Mutating a minibinder against an LprI family protein

The binder covers a largely helical surface of its target, a lysozyme inhibitor LprI family protein from Rosenbergiella collisarenosi, where tyrosines, leucines and cysteines lie among polar side chains.

Target sequence: MSHTDGYLGYLSCTEKVYQHSEHLLSVSLIDYRNKIEALGDRETVKFFNQNQQDWLNYRDSTCRYLSSSAIKGSDAYTHLYQLCILTENYNRIDFLNRPIPIS

Starting minibinder, 85 residues: MTEKEKQQLLQSVKVIKNLLTIDSSEEGKDLGITFVEGLSEFISDEELKDALKKMLEKLKEAVANNDDEEIDKLIEEFEKKVKES

Structure prediction before any mutation:
């Protein structure tokens, strides 16, 4: 009984962290893109937009793969997927906090 | 504990690191403490559970004091204990 309560609490905490990471990523992305655009170099903007799309594809495919040990639609699948996504989000946030490339 | 359980716990340690070190916001710190609390009630290994609860007590103090070096040390110490278990 108490074990079930601990698991549900842990799932809930994970979901809150996941949602927070999505928000922080969105803010970090906007800030980073604004800095890139301020350079006035359209080619750099194009390269970044492609990099961001490739990262999104990488994140989604990676987390689908790493979560595949659980049955899709189950609480276990959701938990593993959210842990993977939020971790990748923070890796990307860390990247977006670095100085932009300047020449 | 199984290798699979060990890897899942190490993933949770990474979440704690992200919230308390990379995020650095007040919300991130609050979520980090809450996440450690949730994890401590979930862990079945009694030795690791006790270690995590002891870390939680010290972590609350370190966060309140904005002692980022102590936060890093506490998380690294627990991570090592998990890897060695």

All structures and effects on binding here are computed, not measured. Mutations are always in the binder, and each variant is made from the running best, initially the starting design.

1. Problem: True or false: with Gln11Met + Asp23Gly, predicted binding falls below that of the running best. Solution: True, by a wide margin. In helix 1, Gln11 hydrogen-bonds to target Thr87 and the Leu83 backbone, whereas methionine only packs against target Leu83 and Cys84. In the loop, glycine gives up Asp23's hydrogen bonds to target His20 and Tyr90. Either loss could contribute.

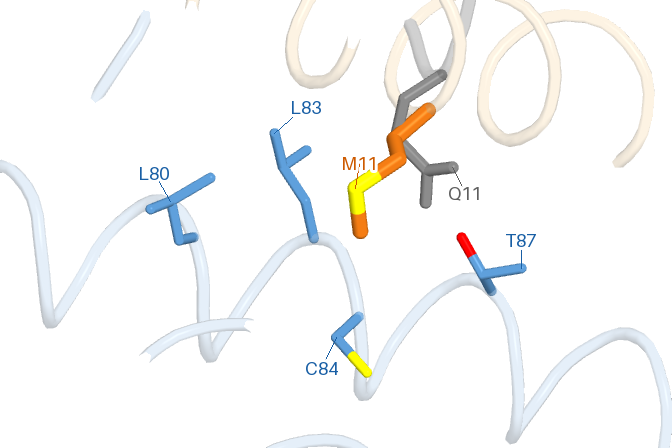
Gln11Met, old side chain gray and new orange, with target Leu80, Leu83, Cys84 and Thr87 in blue. These views use one predicted model apiece and draw its polar contacts as dashes; only those that persist from model to model count as bonds in the text.

2. Problem: True or false: Gln11Tyr + Leu19Arg strengthens predicted binding. Solution: False; it is predicted to be far weaker. Leu19, in helix 1, rests against target Val17 and Tyr90, a site that may be too hydrophobic for arginine. The variant cannot be placed reliably, so its contacts offer no explanation.

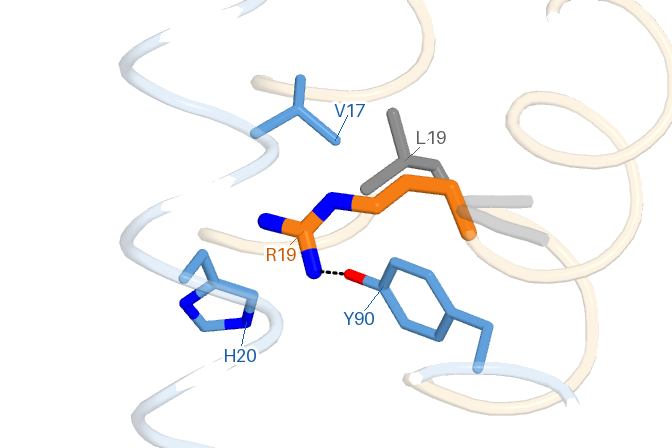
Leu19Arg, with target Val17, His20 and Tyr90.

3. Problem: Predict the effect of Leu20Phe + Glu46Lys on complex formation. Solution: It is predicted to be favored, and this becomes the running best. Neither position, in helices 1 and 3 respectively, touches the target consistently before or after. Binder Phe35 gains packing against target Val17 and binder Gln11 loses some against target Leu83, but these shifts do not clearly explain the gain.

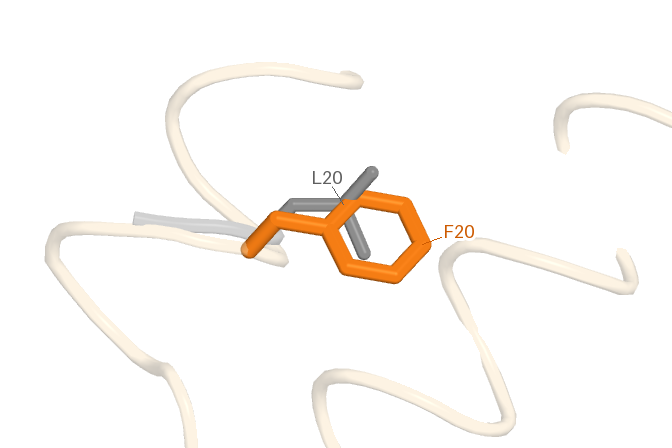
Leu20Phe, with no target residue near enough to draw.

4. Problem: If we swap in Gly38Ser, does the binder hold on any differently? Solution: Yes, it is predicted to hold better, and serine is kept. In helix 2, glycine grazes target Gly6, Tyr10 and Cys13; serine also brushes Gly9. Binder Thr34 now meets target Cys13, while binder Phe35 leaves target Val17. Replacing flexible glycine may steady the helix.

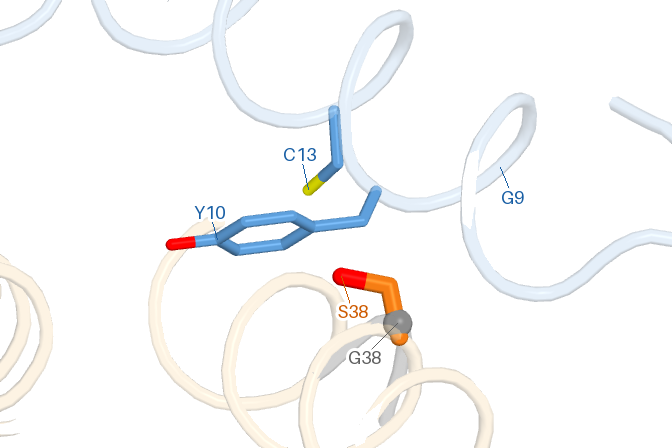
Gly38Ser, with target Gly9, Tyr10 and Cys13.

5. Problem: In your view, does Asp23Phe make the binder stick better? Solution: No, predicted binding is far worse. Phenylalanine lies against target His20, Leu24 and Tyr90 but cannot reproduce aspartate's hydrogen bonds to His20 and Tyr90. Binder Glu27 also loses contact with target His20. Hydrophobic packing seems a poor substitute for this loop's polar bonds.

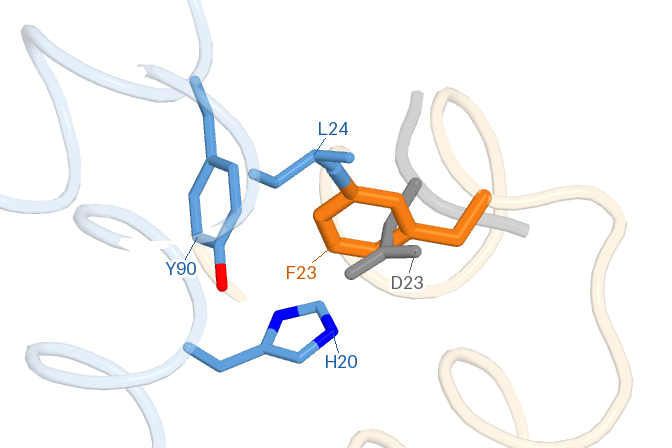
Asp23Phe, with target His20, Leu24 and Tyr90.

6. Problem: Suppose someone swaps in Leu31Tyr + Leu39Lys. Is that an upgrade? Solution: No, a large predicted downgrade. These helix 2 leucines lean on target His20 and Tyr10, respectively. Extra bulk at one or charge at the other could disrupt the fit, but no trustworthy model of the complex emerges to show how.

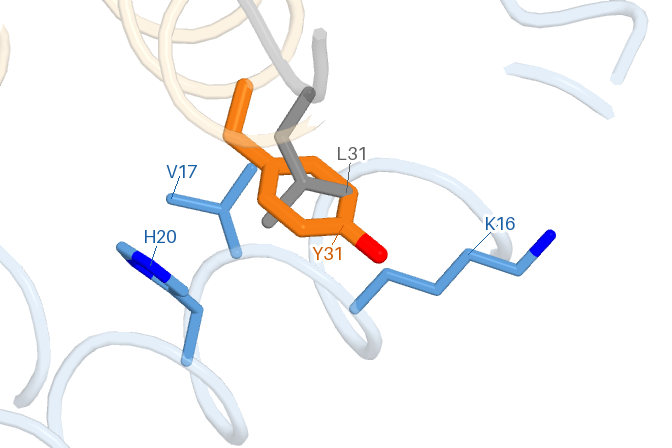
Leu31Tyr, with target Lys16, Val17 and His20.

7. Problem: True or false: with Glu27Val, the binder no longer binds as well as the running best. Solution: False; it is predicted to bind about as well, and Glu27 stays. Both side chains reach from helix 2 to target His20, suggesting that this contact needs no negative charge.

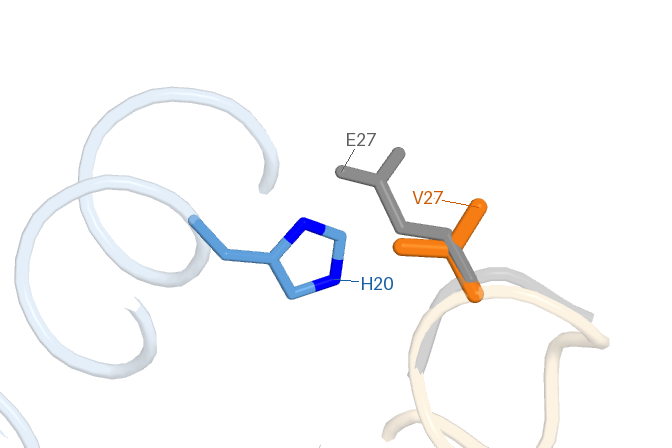
Glu27Val, with target His20.

8. Problem: True or false: Asn18Trp + Ser38Trp strengthens predicted binding. Solution: False; computed binding is much weaker. In helix 1, Asn18 touches target Tyr90, and tryptophan adds Leu86 and Thr87. Trp38 presses on the patch that serine only skims and reaches target Met1. However, binder Val15 loses target Leu86, and binder Phe42 loses target Gly6 and Tyr10. The large rings may displace their neighbors, though neither can be blamed alone.

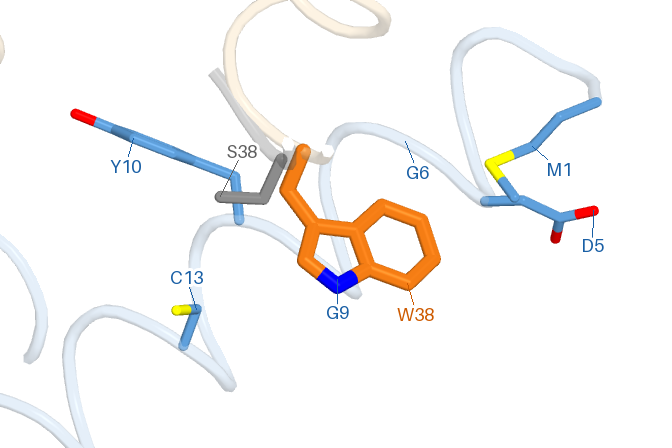
Ser38Trp, with target Met1, Asp5, Gly6, Gly9, Tyr10 and Cys13.

9. Problem: Predict the effect of Ser38Tyr on complex formation. Solution: Little change is predicted, so Ser38 stays. Tyrosine turns light contact with target Gly9, Tyr10 and Cys13 into packing, while binder Phe42 loses target Gly6. The gain and loss may cancel.

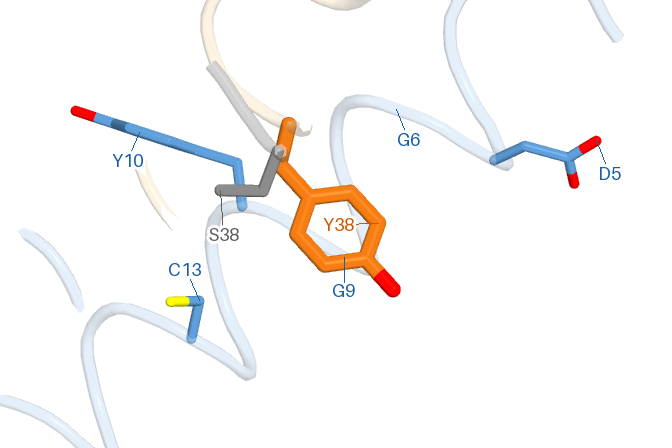
Ser38Tyr, with target Asp5, Gly6, Gly9, Tyr10 and Cys13.

10. Problem: If we swap in Thr34Met, does the binder hold on any differently? Solution: Not really; the predicted hold is similar, and the mutation is dropped. Threonine, in helix 2, sits against target Cys13, whereas methionine only grazes Cys13 and Lys16. A longer nonpolar chain apparently adds little beside that charged lysine.

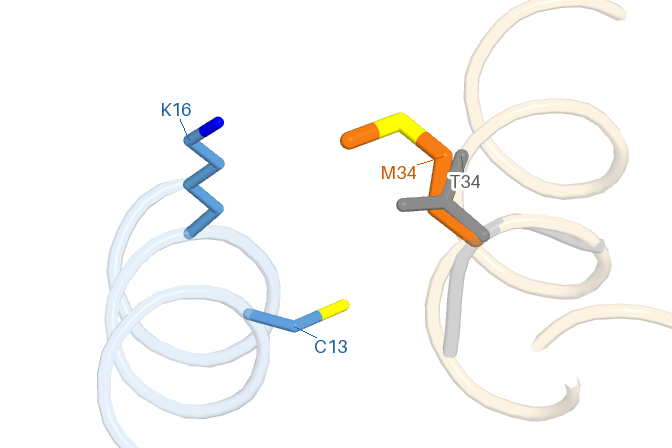
Thr34Met, with target Cys13 and Lys16.

11. Problem: Would you say Leu39Val makes the binder stick better? Solution: No, predicted binding stays roughly level, and Leu39 remains. Both residues contact target Tyr10, and binder Ser38 now settles against that ring too. A smaller hydrophobic side chain seems sufficient here.

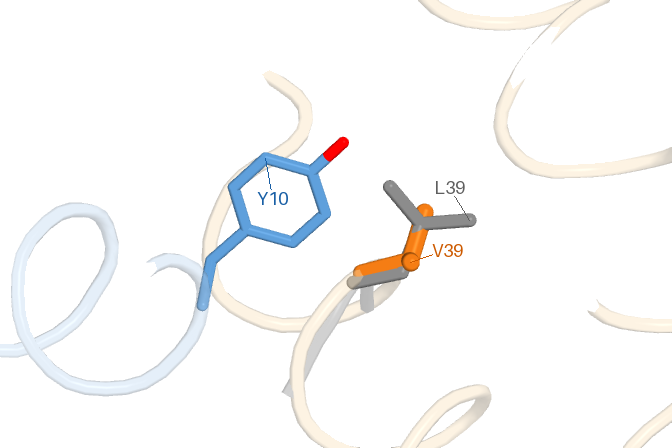
Leu39Val, with target Tyr10.

12. Problem: Suppose someone swaps in Val15Ile + Leu31Ser. Is that an upgrade? Solution: No, a predicted downgrade. In helix 1, isoleucine keeps valine's contact with target Leu86 and adds Leu83. Ser31 gives up leucine's packing against target His20 and scarcely reaches Val17. That loss plausibly outweighs the packing gained elsewhere, though the mutations are not tested separately.

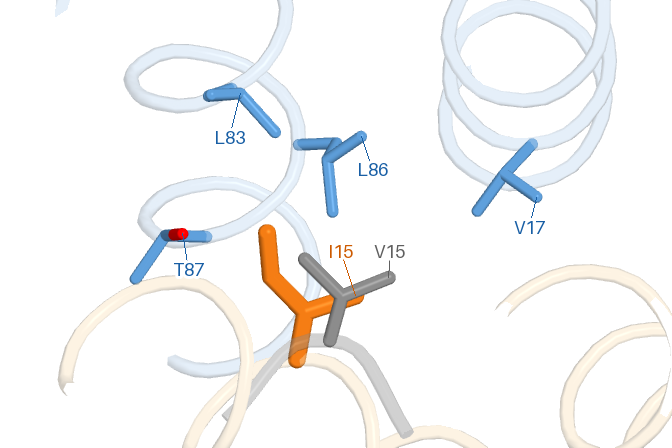
Val15Ile, with target Val17, Leu83, Leu86 and Thr87.

13. Problem: True or false: with Gln11Met + Thr34Glu, predicted binding falls below that of the running best. Solution: False; predicted binding improves, and both mutations are carried forward. Methionine trades glutamine's hydrogen bonds for nonpolar contact with target Leu83 and Cys84. Glutamate keeps threonine's contact with target Cys13 and adds a salt bridge to Lys16, while binder Gln8 gains target Leu80. Either mutation may be responsible. Since Met11 is acceptable here, Asp23Gly is the likelier cause of the loss in variant 1.

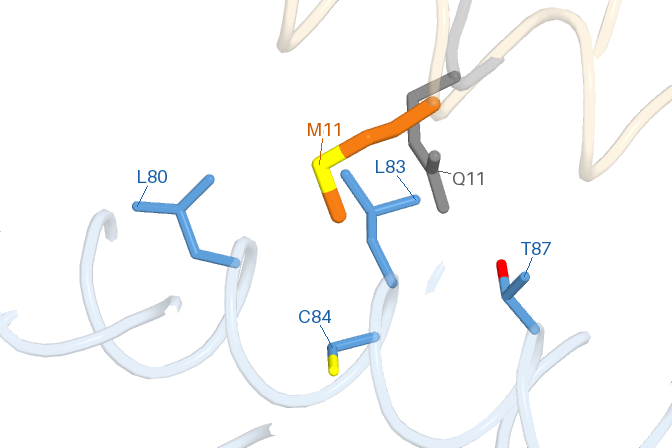
Gln11Met, with target Leu80, Leu83, Cys84 and Thr87.

14. Problem: True or false: Glu34Gln strengthens predicted binding. Solution: False; the prediction is essentially unchanged, and Glu34 stays. Neutral glutamine loses the salt bridge and only brushes target Cys13 and Lys16, so the charge pair appears dispensable.

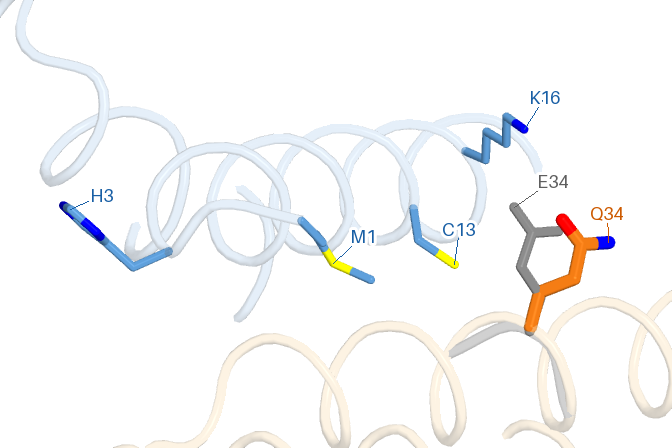
Glu34Gln, with target Met1, His3, Cys13 and Lys16.

15. Problem: Predict the effect of Glu34Thr + Ser38Tyr on complex formation. Solution: It is predicted to be disfavored. Threonine retains target Cys13 but loses Lys16, and tyrosine lies against target Gly9 and Tyr10. Binder Gln8 and Phe35 lose target Leu80 and Thr14, respectively. Removing the salt bridge and introducing Tyr38 each make little difference in earlier variants, so this combination may shift the overall fit.

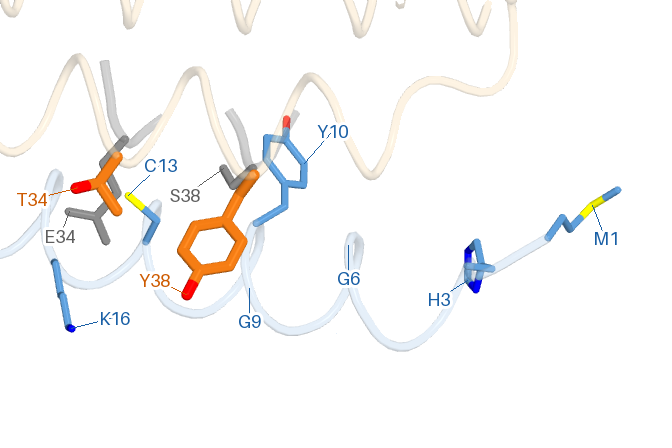
Glu34Thr + Ser38Tyr, with target residues including Gly9, Tyr10, Cys13 and Lys16.

16. Problem: If we swap in Met11Trp + Glu34Trp, does the binder hold on any differently? Solution: Yes, its predicted hold weakens. Trp11 keeps target Leu83 and Cys84, adds Leu66 and Leu80, and hydrogen-bonds to Thr87. Trp34 exchanges the salt bridge for packing across target His3, Cys13 and Lys16. These broader contacts do not explain the decline; perhaps the bulky rings are hard to accommodate.

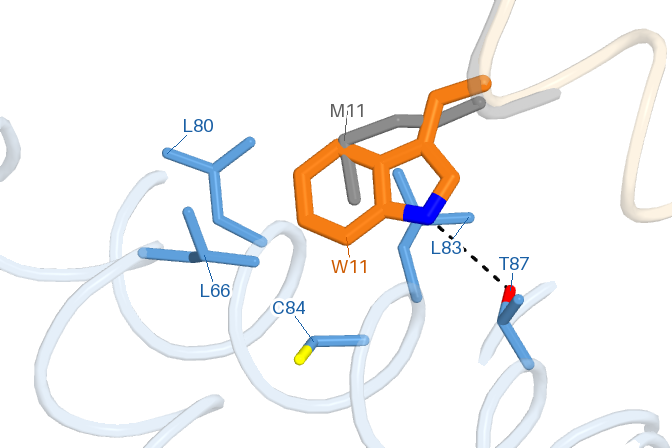
Met11Trp, with target Leu66, Leu80, Leu83, Cys84 and Thr87.

The best design overall is variant 13, carrying Gln11Met + Leu20Phe + Thr34Glu + Gly38Ser + Glu46Lys. It is predicted to bind far better than the start, with a confidently modelled interface.

Final sequence: MTEKEKQQLLMSVKVIKNLFTIDSSEEGKDLGIEFVESLSEFISDKELKDALKKMLEKLKEAVANNDDEEIDKLIEEFEKKVKES

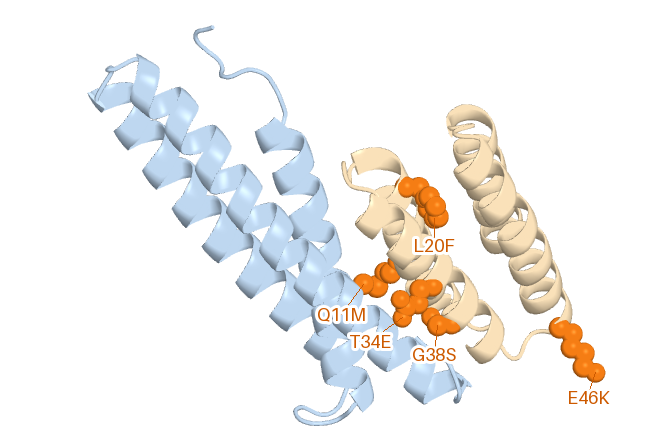
The final complex, target pale blue and binder pale orange, with side chains that differ from the start as orange spheres.

The predictions favor a binder that lays two largely hydrophobic helical faces on this target, with a polar anchor between them: binder Asp23, hydrogen-bonded to target His20 and Tyr90. In helix 1, Met11, Val15, Leu19 and Ile22 cover target Leu83, Cys84, Leu86, Val17 and Tyr90. In helix 2, Leu31 meets target His20, while Phe35, Phe42 and leucine or valine at 39 gather around target Tyr10.

On the binder, the predictions also prefer serine to glycine at 38, accept glutamate or glutamine at 34 and glutamate or valine at 27, and favor the pair Phe20 and Lys46 despite its lack of steady target contact. They argue against removing Asp23's hydrogen bonds and, less certainly because those mutations come in pairs, against positive charge at 19 or 39, serine or tyrosine at 31, and tryptophans added across the interface.